Biochemist: The site on this TipAS antibiotic-recognition domain-containing protein from Campylobacterales mixes aromatic side chains with polar and charged ones. How does a nanobody cover the greasy parts without stranding the polar groups?

The target is: MKTNEYIDSCKIALKKEQEKSLLETNNWSHVNKEEVHKNWNLLYAKIAEELDTLNPLDTKAQDFISEHYKIVSVFYKPSKEAYIGMSLFYKEDEGMKTFHKSFHIKMLDFLEEAISIYAYKNL

The starting nanobody is: QVQLVESGGGLVQAGGSLTLSCVASGRTDDPFLMGWFRQAPGKEREFVAAINWVDGSTNYADSVKGRFTISRDDAKNTVYLQMNSLKPEETAVYYCAAFFFVIKGGLLKFKVYWGQGTQVTVSS

Predicted starting complex, target first:
Amino acid sequence: MKTNEYIDSCKIALKKEQEKSLLETNNWSHVNKEEVHKNWNLLYAKIAEELDTLNPLDTKAQDFISEHYKIVSVFYKPSKEAYIGMSLFYKEDEGMKTFHKSFHIKMLDFLEEAISIYAYKNL
Amino acid sequence: QVQLVESGGGLVQAGGSLTLSCVASGRTDDPFLMGWFRQAPGKEREFVAAINWVDGSTNYADSVKGRFTISRDDAKNTVYLQMNSLKPEETAVYYCAAFFFVIKGGLLKFKVYWGQGTQVTVSS
Repeated sequence: MKTNEYIDSCKIALKKEQEKSLLETNNWSHVNKEEVHKNWNLLYAKIAEELDTLNPLDTKAQDFISEHYKIVSVFYKPSKEAYIGMSLFYKEDEGMKTFHKSFHIKMLDFLEEAISIYAYKNL
Repeated sequence: QVQLVESGGGLVQAGGSLTLSCVASGRTDDPFLMGWFRQAPGKEREFVAAINWVDGSTNYADSVKGRFTISRDDAKNTVYLQMNSLKPEETAVYYCAAFFFVIKGGLLKFKVYWGQGTQVTVSS
């Protein structure tokens, strides 16, 4: 379980890094919106098919998160804290919450845990 | 900026069928996902079915798999929900939803637009 201080630092890192990236890339002008949509939906459909039996620690789960990290890296490469903050943002923002639940009711809890594991190991 | 108009709701006997439709208008770009949610009195809005606008793949809540089918009309930004073998507990207001990619407040997010809802009543 994460402390409130650490949770806050992850949210700050997310906001800071995204703001810096927007400034440096002229509002993410390099990003192909349609391709990002396609890749995100494809990945989440794959995760949803297996999610009922998938453990966040499993190699397959971490491979899915590696693909998720590649998708977000199209925008910028988030730090450990920013990437964890992203999973927390998904659970707080109503649009993101609704989007993730449309794939699987457990998607948000899975991503929070699996992203944390990935971030500590690889970032 | 986006209007979603549902139709096809009504009163049906248990075991019966209904087809819902939803037309999206007010934008020139396609949504990346459209779907159906429902809300029974005193309960939270719950996911029913969705269809990916890019590749046509579908996803269903476990409670409706095998009985409900979501489909789309590519030409008209219209999504359909065929509901077969309806049960009384499926009485609810059914809402169409459309998801678009947005950047707001410096954050990447998906904006969901909702229809007004259409009542489905399944009598025993």

Structural biologist: Each variant tests that against the template, meaning the best design so far. All structures and outcomes here are computed, not measured. Numbering is sequential along each chain, rather than by an antibody scheme, and mutations are always in the binder.

Biochemist: Are F32R and F99Y worth making?

Structural biologist: Probably not; binding is predicted to fall. In the template, binder F32 rests against target H37 and F99, and binder F99 against target T98 and F99. Adding polarity may disturb this aromatic cluster, but the variant has no reliable pose to confirm that.

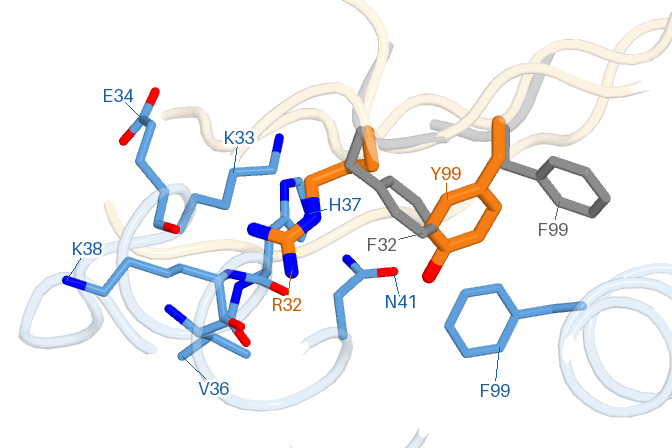
F32R and F99Y are overlaid on the earlier design's pose near target H37 and F99, with old side chains gray, new ones orange and target residues blue. Dashes in these pictures mark polar contacts in a single prediction; the discussion ignores those that don't recur across predictions.

Biochemist: Is the G106N, F110Y variant a weaker or stronger partner?

Structural biologist: Much stronger, by prediction, and it becomes the template. In CDR3, G106 hardly reached the target, whereas asparagine meets target E19 and L22. Y110 keeps phenylalanine's packing on target M96 and F99 and adds a hydrogen bond to H37. A ring with a polar tip plausibly suits this mixed surface, though either mutation could contribute.

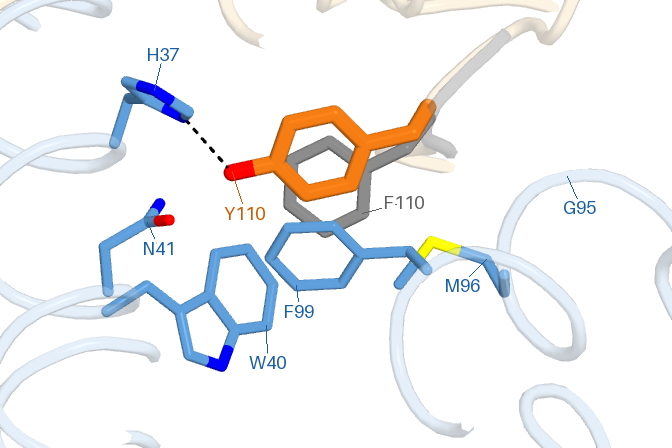
F110Y is shown with target H37, W40, M96 and F99.

Biochemist: Explain what N52D with F101L does.

Structural biologist: It enhances predicted binding, so both are kept. In CDR2, binder N52 hydrogen-bonded to target H37; aspartate bonds to both H37 and N41. L101 gives up phenylalanine's contacts with target V36 and W40 but still touches K33, now with a hydrogen bond from its own backbone. The new bonds may outweigh the lost packing.

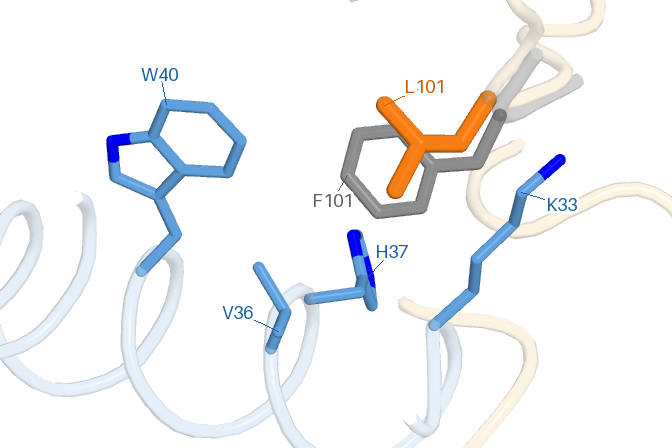
F101L is shown with target K33, V36 and W40.

Biochemist: Hypothetically, would L33R and L107Y make the binder worse or better?

Structural biologist: Far better in the prediction, giving a new template. In CDR1, L33 touched only target F99. Arginine's long chain lies against target F99 and F103, while it hydrogen-bonds to N41 and to both side chain and backbone of S102. Y107 keeps leucine's contacts with target L14 and F89 and adds Q18. Both seem to match greasy patches with polar edges.

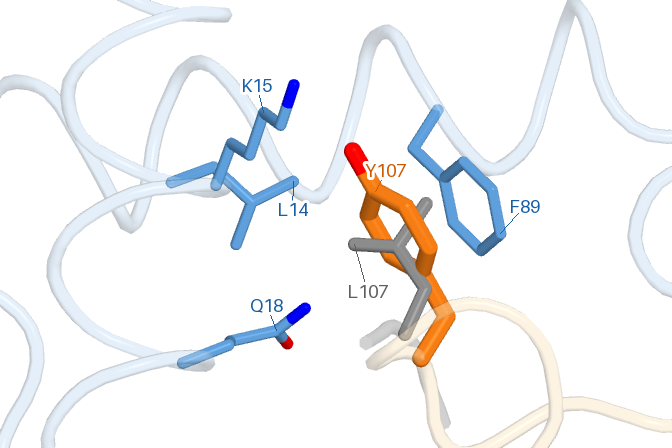
L107Y is shown with target L14, Q18 and F89.

Biochemist: How does D52S with Y107L stack up against the template?

Structural biologist: Behind it, as modelled. Serine loses aspartate's hydrogen bond to target H37 and only grazes H37 and N41, while leucine gives up target Q18. Both smaller side chains appear to fall short.

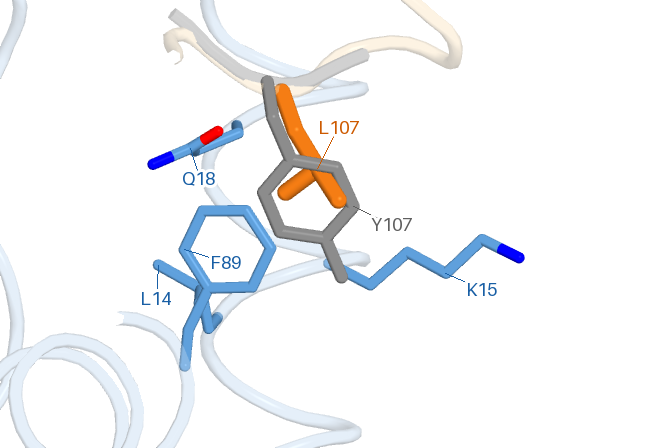
Y107L is shown with target L14, Q18 and F89.

Biochemist: Would I103M and V112S be worth it?

Structural biologist: Not for binding; little change is expected, so the template stays. Methionine extends isoleucine's contact with target W28 to V31, K33 and F75, while serine mostly loses valine's packing on target E94 and G95. The effects may cancel, or both may be small.

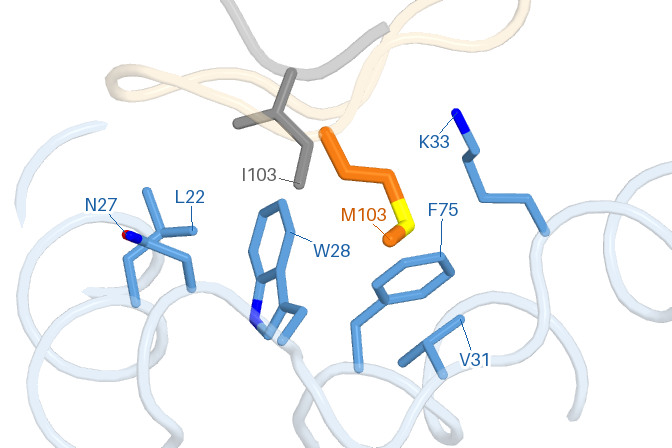
I103M is shown with target W28, V31, K33 and F75.

Biochemist: Weaker or stronger with F99L and L101A?

Structural biologist: Much weaker, the prediction suggests. Leucine still touches target T98 and F99 and adds G95, but has no aromatic face to offer. Alanine scarcely reaches target K33, and the backbone hydrogen bond goes. Either loss could be responsible.

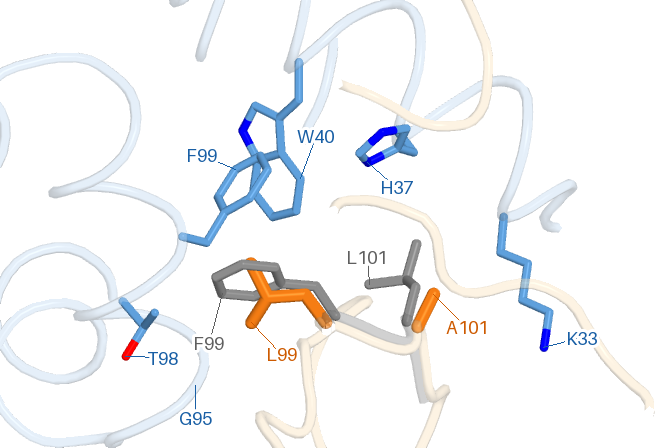
F99L and L101A are shown with target K33, G95, T98 and F99.

Biochemist: What do D55M and L108F do?

Structural biologist: They leave predicted binding about unchanged and aren't adopted. Methionine trades aspartate's hydrogen bond to target N41 for packing on K38 and L42. F108 keeps leucine's contacts with target W28, W40 and F75, adding K33 and V36. That aromatic pocket apparently accepts either hydrophobic side chain.

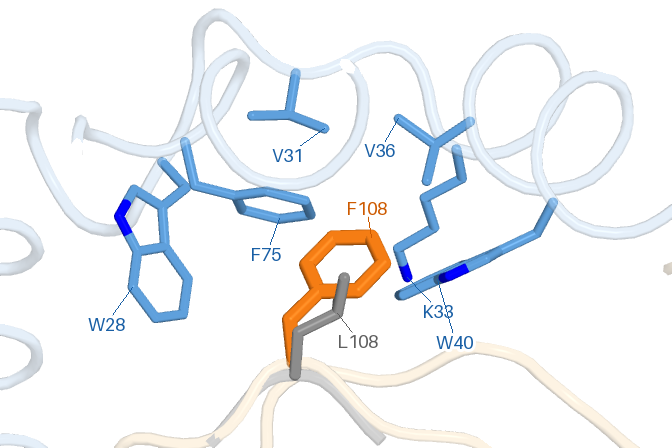
L108F is shown with target W28, K33, V36, W40 and F75.

Biochemist: Suppose we made D52T and L101W. Worse or better?

Structural biologist: Far worse, as computed. Threonine touches target N41 but loses the hydrogen bond to H37. Tryptophan spreads from target K33 onto V36, H37, W40 and F75, yet forfeits the backbone bond to K33. Extra bulk seems a poor substitute for those polar links.

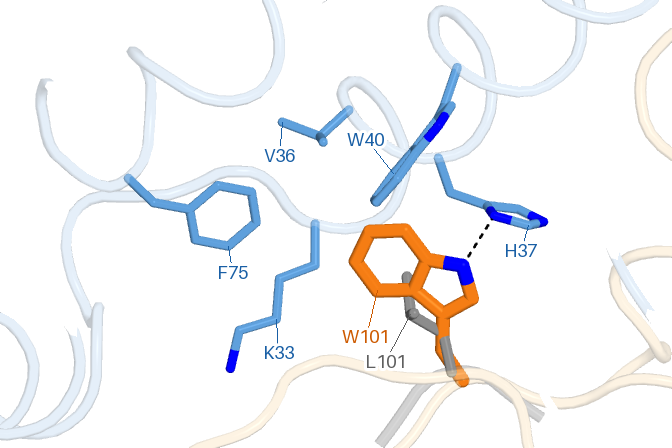
L101W is shown with target K33, V36, H37, W40 and F75.

Biochemist: Where does F99G with K109Y stand against the template?

Structural biologist: Well behind in predicted binding. Glycine leaves no lasting contact where the ring met target T98 and F99. Tyrosine still touches target F89 and D93, but loses M96 and, being uncharged, lysine's salt bridge to D93. Both changes could be costly.

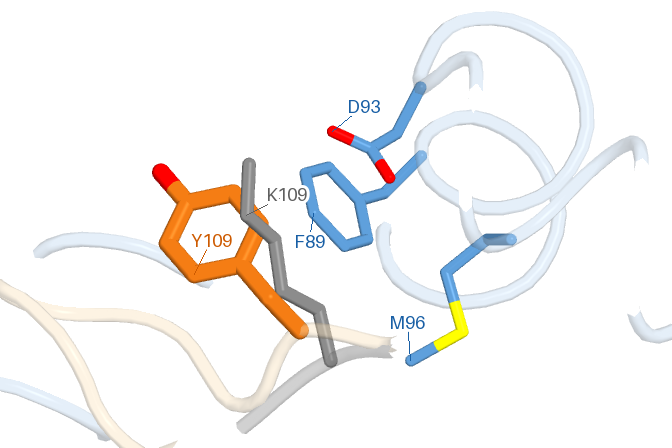
K109Y is shown with target F89, D93 and M96.

Biochemist: I'm thinking about N106H and Y110I. Worth it?

Structural biologist: Probably not; a large drop is predicted. Histidine touches target E19, losing the L22 contact and the backbone hydrogen bond that N106 makes to target Q18 in this template. Isoleucine retains packing on target W40, M96 and F99 but cannot hydrogen-bond to H37. Binder F32 also loses its backbone bond to H37, suggesting that hydrophobic coverage alone is insufficient here.

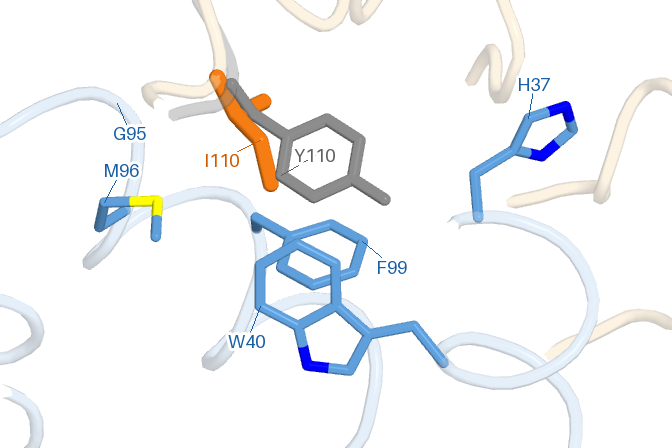
Y110I is shown with target H37, W40, M96 and F99.

Biochemist: Does D55N with L101V make a weaker or stronger partner?

Structural biologist: Weaker, in the model. Asparagine loses aspartate's hydrogen bond to target N41, and valine only brushes target K33, without the backbone bond. Since the D55M variant lost that N41 bond and held level, I suspect valine more, although binder R33 lets go of N41 too.

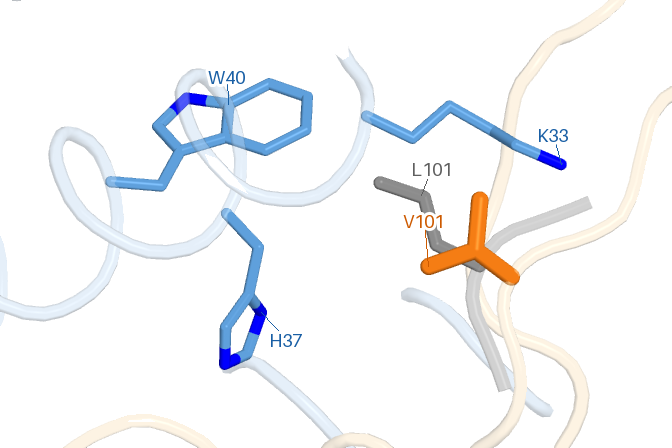
L101V is shown with target K33, H37 and W40.

Biochemist: Explain the effect of D52N with N106P.

Structural biologist: Predicted binding hardly moves, and the template stands. N52 preserves the hydrogen bond to target H37, so aspartate's charge looks dispensable. Proline swaps packing on target L22 for K15 and E19, and keeps the backbone bond to Q18, which needs no amide side chain.

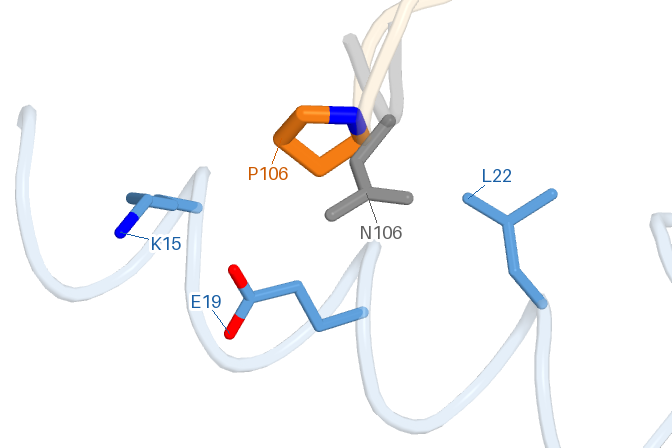
N106P is shown with target K15, E19 and L22.

Biochemist: Would F99E and K109R make it worse or better?

Structural biologist: Much worse, by prediction. Arginine keeps lysine's salt bridge to target D93 and its packing on F89 and M96. Glutamate, though, nearly loses touch with target T98 and F99, and binder R33 sheds contacts with target N41, F103 and the S102 backbone. A charge replacing the ring is the likelier cause.

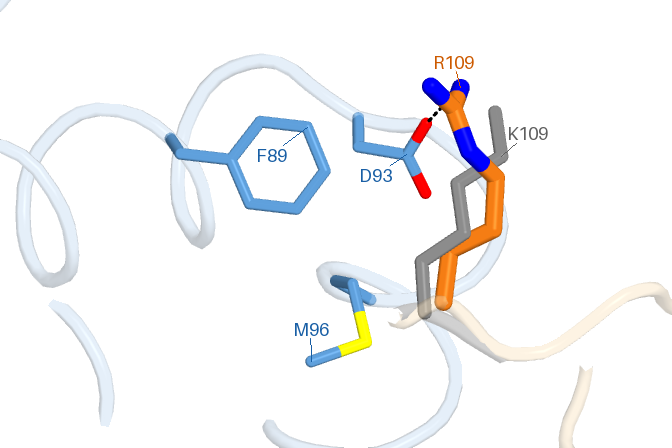
K109R is shown with target F89, D93 and M96.

Biochemist: How does S57D with L101P compare with the template?

Structural biologist: It is predicted to trail. In CDR2, aspartate loses serine's hydrogen bond to target N41. Proline, which has no backbone NH and restricts the loop, loses both the bond and the packing with target K33. Their shares can't be separated.

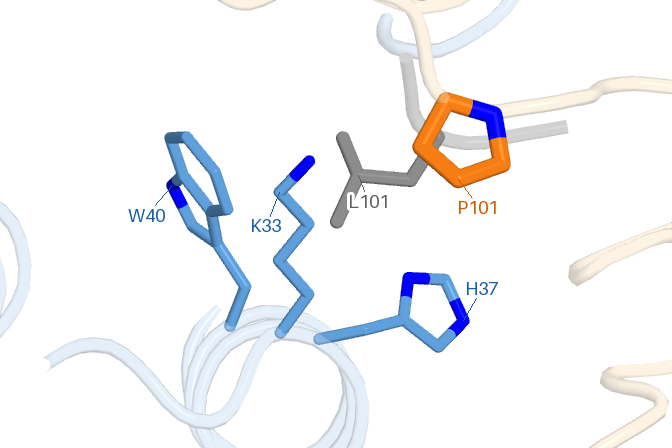
L101P is shown with target K33, H37 and W40.

Biochemist: Are F100V and Y110W worthwhile?

Structural biologist: Probably not; weaker binding is expected. Neither residue at binder position 100 holds a target contact. Tryptophan keeps the hydrogen bond to target H37 and packs on W40, M96 and F99, but packing against H37 disappears here and at binder D52 and V54. The larger ring may fit less well, or valine may alter the loop; the contacts don't settle it.

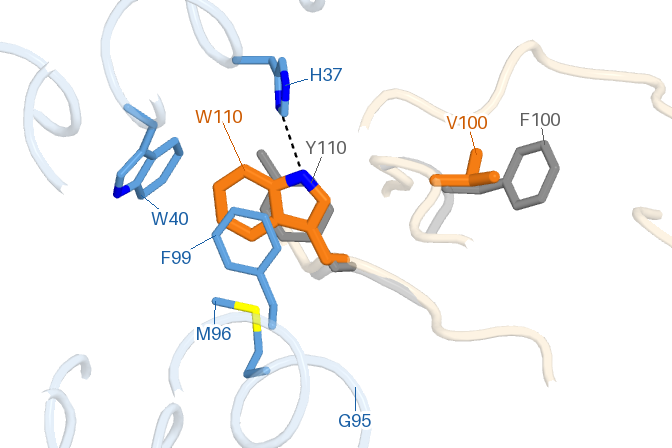
Y110W and F100V are shown with target H37, W40, M96 and F99.

Biochemist: Which design comes out best overall?

Structural biologist: The one carrying L33R, N52D, F101L, G106N, L107Y and F110Y. Its modelled interface is confident, and its predicted binding is far better than the starting nanobody's.

Its sequence is: QVQLVESGGGLVQAGGSLTLSCVASGRTDDPFRMGWFRQAPGKEREFVAAIDWVDGSTNYADSVKGRFTISRDDAKNTVYLQMNSLKPEETAVYYCAAFFLVIKGNYLKYKVYWGQGTQVTVSS

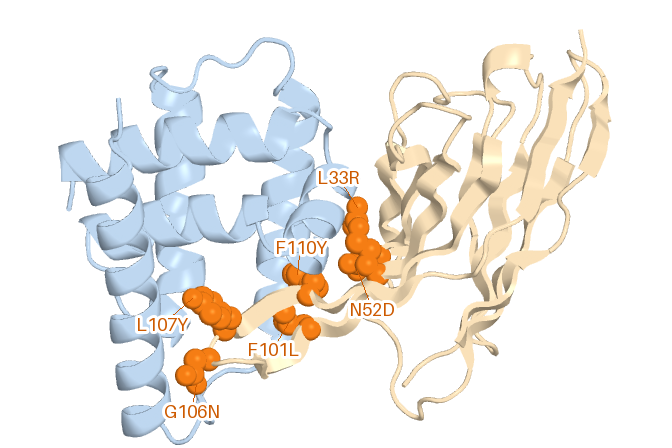
The whole final complex shows the target in pale blue, the binder in pale orange and side chains differing from the start as orange spheres.

Biochemist: So what does this target want from a binder?

Structural biologist: The predictions favor hydrophobic packing joined to well-placed hydrogen bonds, though paired mutations leave individual credit uncertain. On the binder, they favor arginine at 33 spanning target N41, F99 and S102, tyrosine at 110 and aspartate or asparagine at 52 bonding to target H37, and phenylalanine at 99 against target T98 and F99.

Elsewhere in CDR3, they favor leucine at 101 with its backbone bond to target K33, asparagine or proline at 106, tyrosine at 107 beside target L14, Q18 and F89, leucine or phenylalanine at 108 in the aromatic pocket, and probably a positive charge at 109 facing target D93.

They argue against replacing the binder's F99 or Y110, putting serine or threonine at 52, shrinking, enlarging or rigidifying L101, and adding bulk at the expense of hydrogen bonds.